Target, antibiotic biosynthesis monooxygenase: MTVNVLAHFVARADRAEQLATLLTGLIAPTRAEAGCRMYTLWRNREDPRRFTMVETWDSDAALDTHLATPHVQNAVTKLDELLDEPLRLERCSNCGG

Starting nanobody (numbered sequentially, not by an antibody scheme): QVQLVESGGGLVQAGGSLRLSCVVSGSTSSRSIMGWYRQAPGKQRELVAAIISDGGTNYVDSVKGRFTISKDNAKKTVYLQMNSLKPEDTADYFCNLLTFGGTLRMVWGQGTQVTVSS

A model of the two together, with the target as the first chain:
Amino acid sequence: MTVNVLAHFVARADRAEQLATLLTGLIAPTRAEAGCRMYTLWRNREDPRRFTMVETWDSDAALDTHLATPHVQNAVTKLDELLDEPLRLERCSNCGG
Amino acid sequence: QVQLVESGGGLVQAGGSLRLSCVVSGSTSSRSIMGWYRQAPGKQRELVAAIISDGGTNYVDSVKGRFTISKDNAKKTVYLQMNSLKPEDTADYFCNLLTFGGTLRMVWGQGTQVTVSS
Repeated sequence: MTVNVLAHFVARADRAEQLATLLTGLIAPTRAEAGCRMYTLWRNREDPRRFTMVETWDSDAALDTHLATPHVQNAVTKLDELLDEPLRLERCSNCGG
Repeated sequence: QVQLVESGGGLVQAGGSLRLSCVVSGSTSSRSIMGWYRQAPGKQRELVAAIISDGGTNYVDSVKGRFTISKDNAKKTVYLQMNSLKPEDTADYFCNLLTFGGTLRMVWGQGTQVTVSS
């Protein structure tokens, strides 16, 4: 069963561009993972400190594998300096569409 | 509350082996990923190896074939077997737990020093 994920990021003041660079850097290596169906970064137009990664994975195991990769693990260690609040990760079921 | 306690570090000659242990205490009820990180003087902390719930593993290229991460769920312990050690493996080694049931959080141990002499 596929897993849909919304990962929500809120940058600290004056750190939004650094966060954008870090998150954008995850896109290519993540899309190269075998279990990745979709991985797209959106930036909130009303509050540009807010970003959402919209993701679809083949399975829970594929998501776990993604989170265990060096590119994600190393990025997560840097997020503590950039985020104003803990990263919120929602696993979602398709309700329509 | 989750606590991680590392052990097994020390001084070893190049080519030698060490086995690190990380005992997990406290309750984890969500999916999680365990890992080992290292930090050499003047460098950023970096991933060495990670293991997921179903036993799948990931390694950074510099340790592939030399290091093995494993776990014993009954003992709540994660291991790092380090073989063919090189001086560039010298670092503080940290056990890590990544949880992601709602918010994504990393929990760190205190670290154990590994020194590889040439």

All structures and binding effects described here come from computation, and none has been measured.

## Candidate 1: N58E

For N58E, in the binder's CDR2, predicted binding to the target is higher than for the starting design. Asparagine rests against target A68, at the end of a helix. Glutamate keeps that contact and also reaches target T69 in the loop that follows. No salt bridge appears, so the benefit may come from a longer side chain that covers more of this surface while staying polar enough to face water. N58E is carried forward.

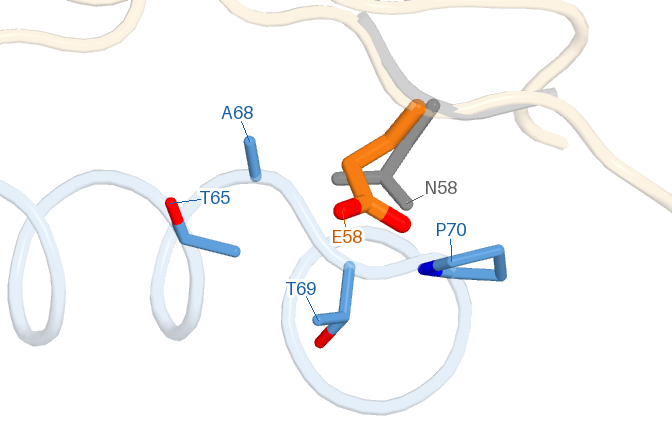
N58E, with the old side chain in gray, the new one in orange, and target T65, A68, T69 and P70 in blue. Dashes in these pictures mark polar contacts in a single prediction; the description keeps to bonds found in a majority of the models.

## Candidate 2: G102P

The G102P variant, altered in CDR3, is predicted to bind the target worse than the best design so far. Glycine and proline both make a backbone hydrogen bond with target L89, but with proline, binder Y37 stops packing against target Q73. The ring restricts the backbone and may shift how the binder sits, without adding a contact in return. Glycine stays.

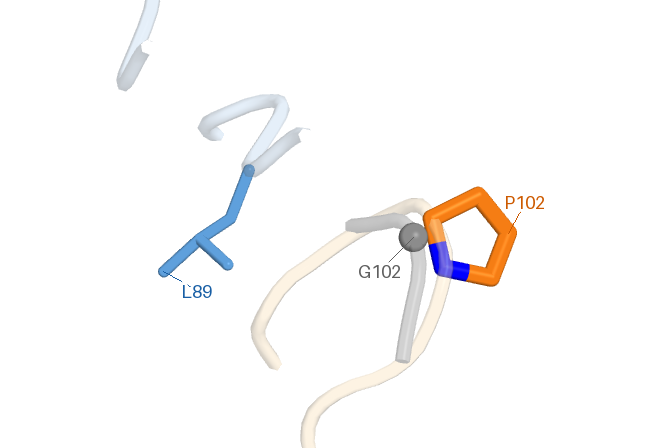
G102P beside target L89.

## Candidate 3: T103I

Applied to CDR3, T103I is predicted to be neutral for binding the target. Threonine lies against target P86, a loop residue, and isoleucine does the same. Both side chains branch at the beta carbon, which suggests that shape matters more here than the threonine hydroxyl. The change is not kept.

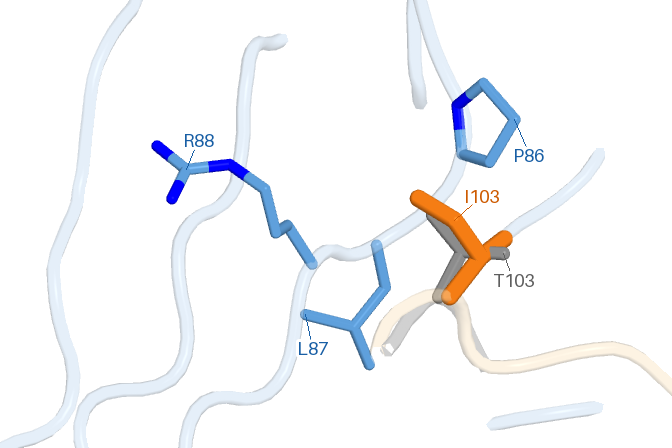
T103I with target P86, L87 and R88.

## Candidate 4: I52K

Per the model, I52K in CDR2 probably leaves affinity about where it is. Isoleucine touches target D64, whereas lysine extends along the helix over D64, T65 and A68 and hydrogen bonds to T65. Meanwhile binder A50 loses target A68, and binder E58 loses target T69. The gains and losses plausibly cancel, and I52 is retained.

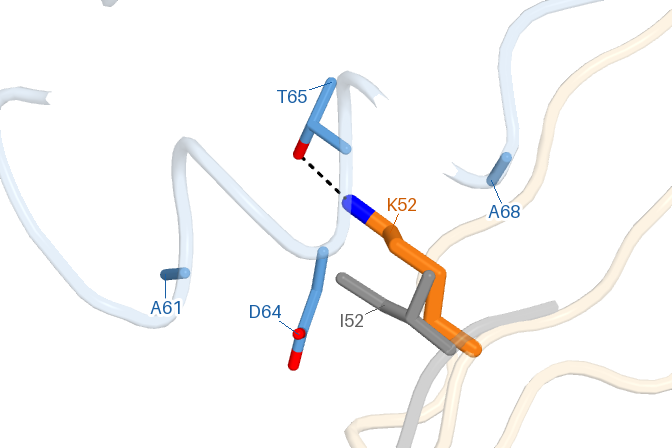
I52K alongside target A61, D64, T65 and A68.

## Candidate 5: E58F

For E58F, computed binding is much lower than for the best design so far. The ring keeps glutamate's contacts with target A68 and T69 and adds T65. Elsewhere, however, binder Y37 no longer packs against target Q73, binder L47 loses its backbone hydrogen bond to target N74, and binder A50 leaves target A68. A rigid aromatic group in this part of CDR2 seems to unsettle the neighbouring surface. E58 stays.

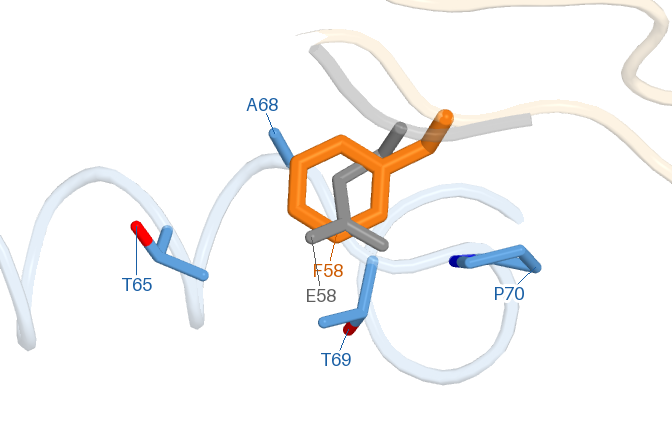
E58F near target T65, A68, T69 and P70.

## Candidate 6: S53F

The S53F variant is expected to bind the target far worse. This CDR2 serine has no stable contact with the target. Phenylalanine reaches target D64, while the packing between binder Y37 and target Q73 disappears. A hydrophobic ring is a poor partner for a carboxylate and may hinder its hydration, though the contacts only partly explain so large a drop. The change is discarded.

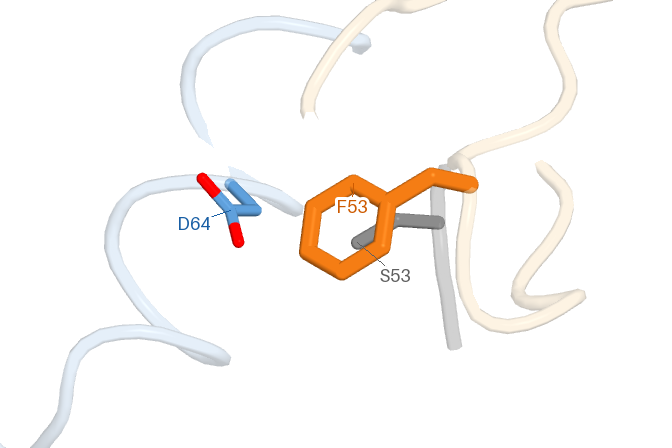
S53F next to target D64.

## Candidate 7: T103S

In this binder, T103S is predicted to be detrimental to binding. Where threonine sits against target P86, serine only grazes P86, L87 and R88. Serine keeps the hydroxyl but lacks the methyl group, so the likely cost is lost nonpolar contact with the proline ring, which fits the neutral result for isoleucine. T103 remains.

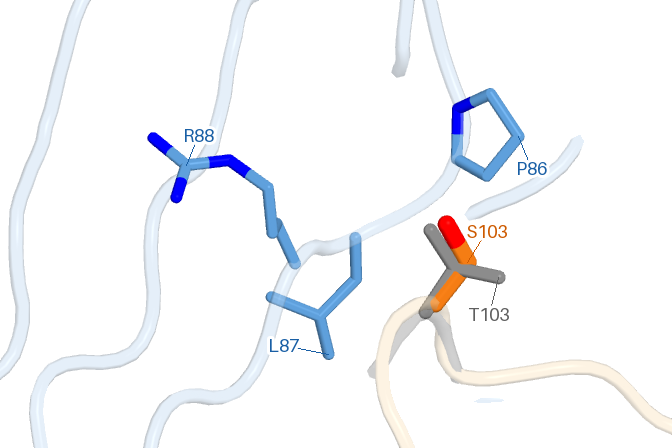
T103S with target P86, L87 and R88.

## Candidate 8: T103W

According to the model, T103W probably lowers affinity for the target. Tryptophan extends the contact from target P86 to L87 and R88, yet the added surface does not pay off. Taken with serine and isoleucine, this suggests a preference for a compact, beta-branched residue, a type that suits extended backbone. Threonine is again kept.

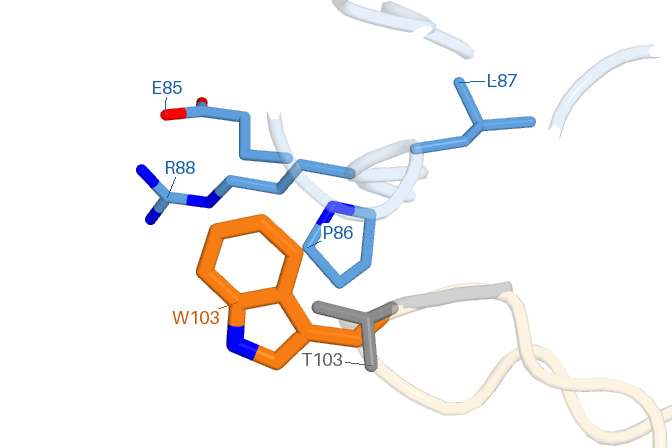
T103W beside target E85, P86, L87 and R88.

## Candidate 9: M106Q

With M106Q in CDR3, modelled binding to the target is much lower. Methionine lies across target V76 and T77 on a helix. Glutamine holds only V76, and binder Y37 also loses its packing against target Q73. The two side chains are similar in length, so the likely problem is a polar amide on a patch better served by a nonpolar thioether. M106 stays.

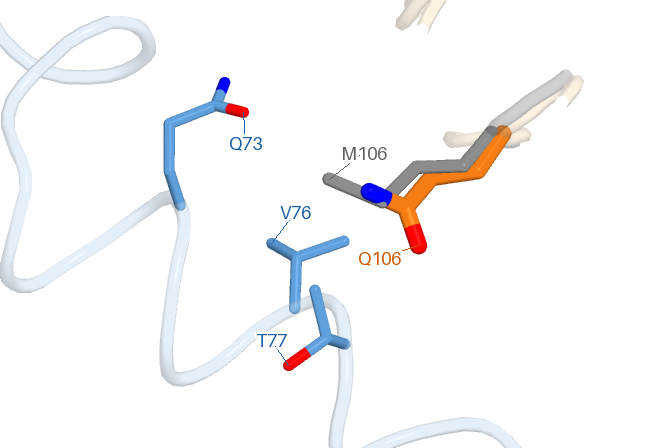
M106Q against target Q73, V76 and T77.

## Candidate 10: I52R

The I52R variant probably binds the target worse, by the model's estimate. Like lysine, arginine spreads from target D64 to T65 and A68, but it makes no hydrogen bond to T65. Binder F100 gains contact with target D64 and a backbone hydrogen bond to target R91, while binder Y37 and A50 lose their packing against target Q73 and A68, respectively. Since lysine is tolerated, the bulkier head group is a likelier cause than positive charge. I52 is retained.

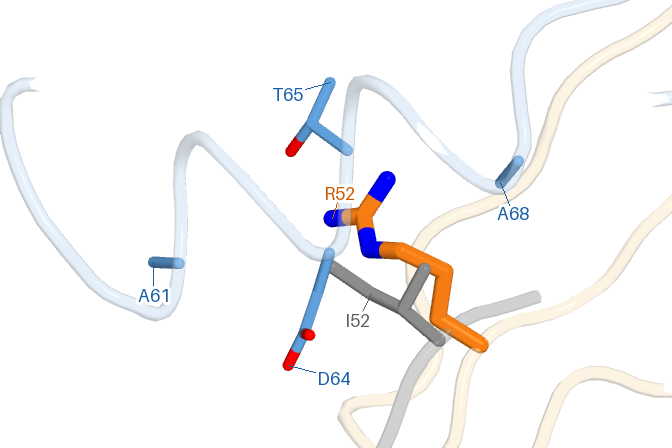
I52R alongside target A61, D64, T65 and A68.

## Candidate 11: A50V

Applied to CDR2, A50V is predicted to be strongly detrimental to binding. Alanine meets target A68, and valine touches target Q73 as well. In exchange, binder Y37 stops packing against Q73, binder L47 loses its backbone hydrogen bond to target N74, and binder E58 loses target T69. The space appears so tight that even a little extra bulk pushes neighbouring residues off the target. Alanine stays.

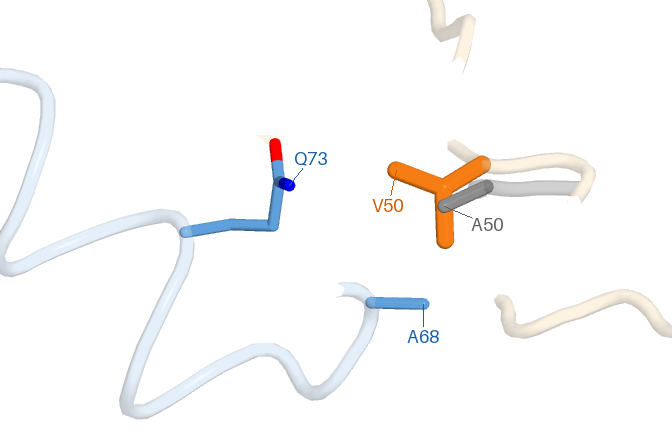
A50V with target A68 and Q73.

## Candidate 12: I33K

Per the model, I33K in CDR1 probably lowers affinity sharply. Isoleucine rests on the nonpolar side chains of target L67 and A68. The lysine variant cannot be placed reliably on the target, so there are no new contacts to interpret. Burying a charge against this hydrophobic patch is a plausible cause. The change is dropped.

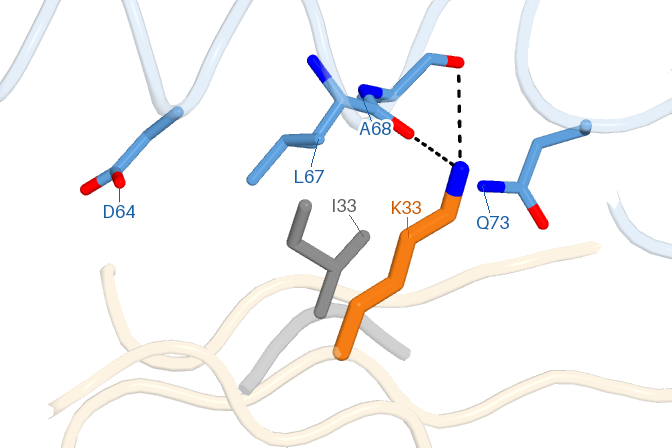
I33K with target D64, L67, A68 and Q73.

## Candidate 13: R105P

For R105P in CDR3, predicted binding is far lower. Arginine makes no persistent contact with the target, and the proline variant yields no trustworthy complex, so contacts do not explain the result. Proline removes a backbone NH and limits backbone angles, which could distort the segment that presents binder L104 and M106 to the target. R105 remains.

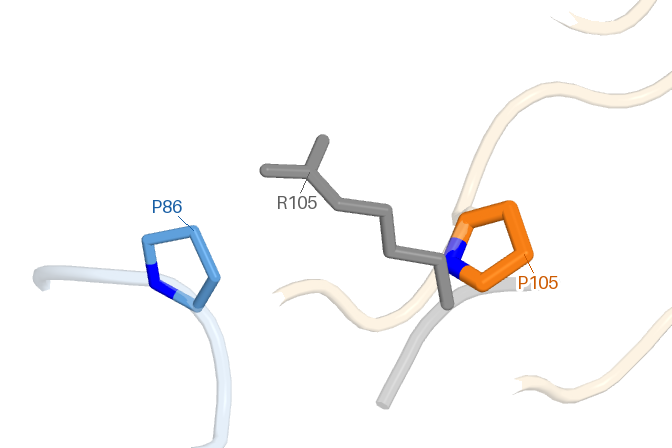
R105P and target P86.

## Candidate 14: I33F

The I33F variant is computed to bind the target much worse. Phenylalanine keeps isoleucine's contacts with target L67 and A68 and adds D64. Binder L98 and F100 also pick up target V76 and L89, respectively, but binder A50 loses target A68 and binder E58 loses target T69. The ring may be too large for the site, tilting CDR2 away from the target. I33 stays.

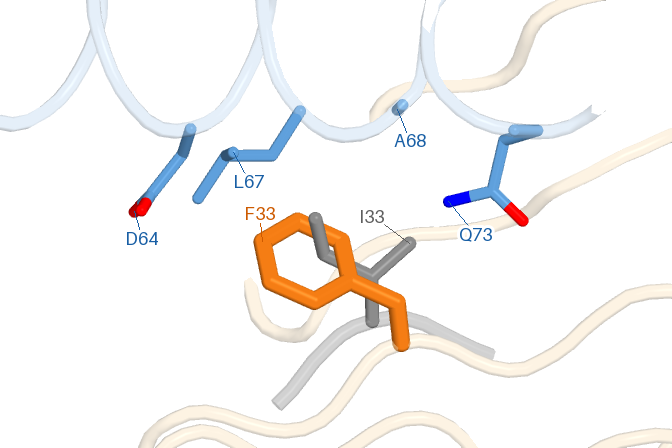
I33F near target D64, L67, A68 and Q73.

## Candidate 15: G102T

Introduced into CDR3, G102T is predicted to be beneficial for binding the target. Threonine keeps glycine's backbone hydrogen bond with target L89, and the contacts around it rearrange. Binder F100 gains target D64, the backbone of binder G101 hydrogen bonds to target R91, and binder T103 trades its contact with target P86 for a hydrogen bond to the backbone of target L87. Binder L104 gives up target V76 and its own backbone bond with L87.

The new side chain adds no contact of its own, so the effect is probably conformational. Threonine favors extended backbone and, unlike proline, retains an NH, which may help the loop lie along the target's strand. G102T joins N58E in the best design so far.

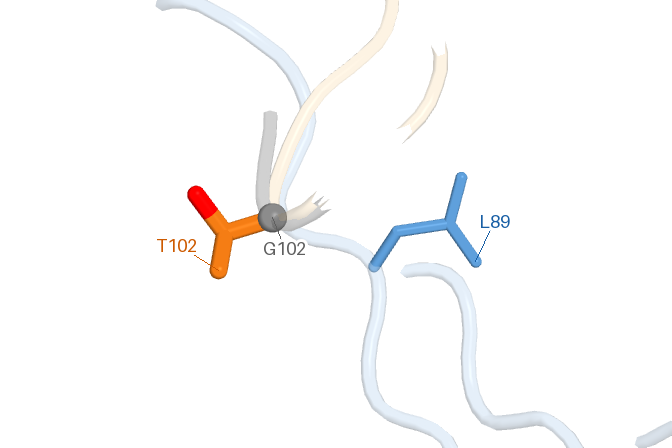
G102T beside target L89.

## Candidate 16: Y59W

The model indicates that Y59W in CDR2 probably lowers affinity relative to the design carrying N58E and G102T. Tyrosine and tryptophan both only brush target P70, but with tryptophan binder A50 loses target A68. The larger ring may disturb CDR2 indirectly, although the contacts offer little explanation. Tyrosine is kept.

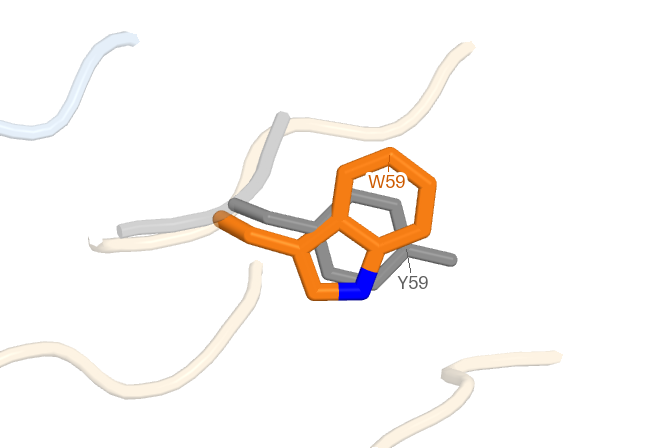
Y59W, with no target residue close enough to be drawn.

## Candidate 17: M106Q

For M106Q, now made with T102 present, expected binding is much lower. Glutamine again keeps target V76 and loses T77. Binder T103 returns to target P86 and drops its bond to target L87, while binder L104 regains V76 and its backbone bond with L87. Binder Y37 keeps its packing this time, which points to the loss of methionine's own nonpolar contact as the cost in both backgrounds. The change is not adopted.

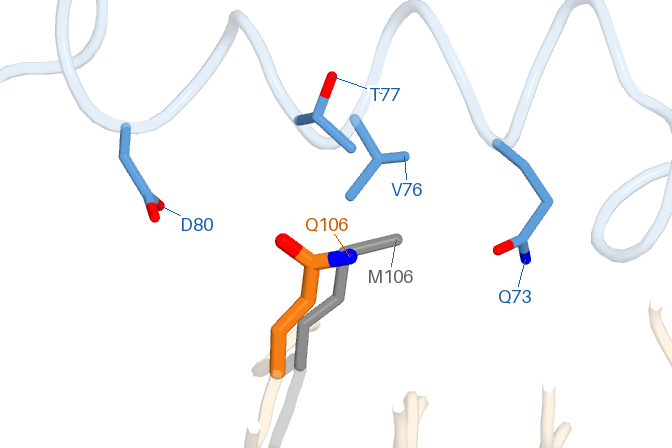
M106Q with target Q73, V76, T77 and D80.

## Candidate 18: I33M

The I33M variant is predicted to bind the target worse. Methionine keeps target L67 and A68 and extends to D64, which loses its salt bridge with binder R31. Binder T103 also loses its hydrogen bond to target L87. New packing by binder R31, I52 and T103, against target R91, A68 and P86 respectively, apparently does not compensate. As with phenylalanine, being hydrophobic seems insufficient without isoleucine's compact shape. I33 stays.

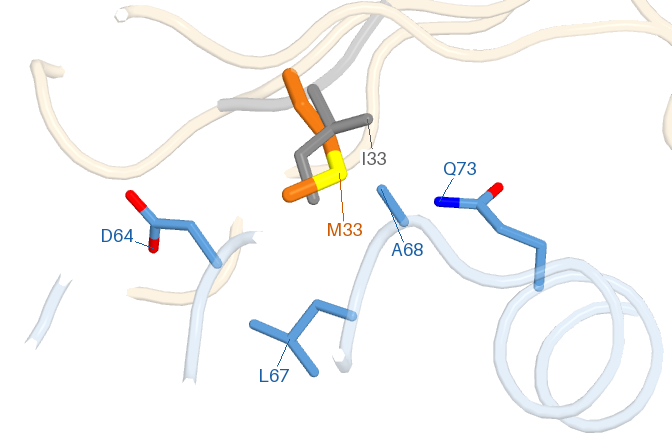
I33M near target D64, L67, A68 and Q73.

## Final design

The best design overall carries N58E and G102T. It is predicted to bind far better than the starting nanobody, and its interface is modelled with confidence.

Final sequence: QVQLVESGGGLVQAGGSLRLSCVVSGSTSSRSIMGWYRQAPGKQRELVAAIISDGGTEYVDSVKGRFTISKDNAKKTVYLQMNSLKPEDTADYFCNLLTFGTTLRMVWGQGTQVTVSS

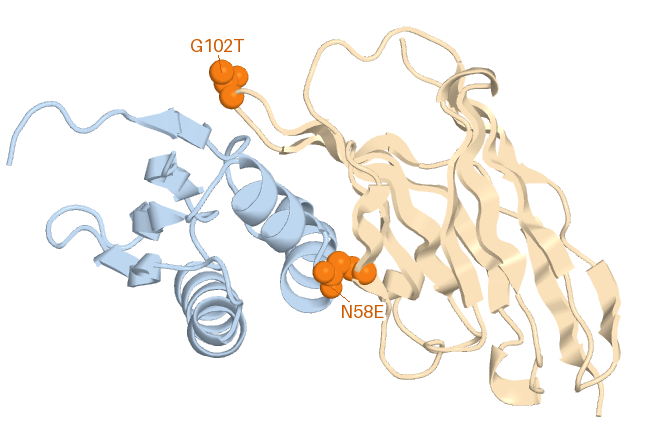
The final complex, with the target in pale blue, the binder in pale orange, and the side chains changed by N58E and G102T as orange spheres.

## What the target wants from a binder

Along the target helix bearing D64, L67 and A68, the predictions favor closely fitting nonpolar side chains: isoleucine at binder position 33, alanine at 50, and isoleucine at 52, where lysine is also tolerated. Binder F100 covers target D64 and L67. Charged residues flank this patch, with binder R31 forming salt bridges to target D60 and D64, despite lying near the like charge of target R91, and binder E58 reaching target A68 and T69.

Target residues P70 to T77 are met by binder framework residues Y37, L47, V60 and W108, none of which is varied here, and by binder M106, where nonpolar methionine is strongly preferred to glutamine. Along target L87 to R91, the modelled interface relies largely on hydrogen bonds involving backbone, and it favors threonine at binder position 102 and a compact, beta-branched residue at 103.

The predictions argue against extra bulk at binder positions 33, 50, 53 and 59, aromatic rings at 58 and 103, lysine at 33, arginine at 52, serine at 103, and proline at 102 or 105. A side chain that touches more of the target often displaces its neighbours, so the predictions favor changes that preserve the packing of binder Y37 against target Q73 and of binder A50 against target A68.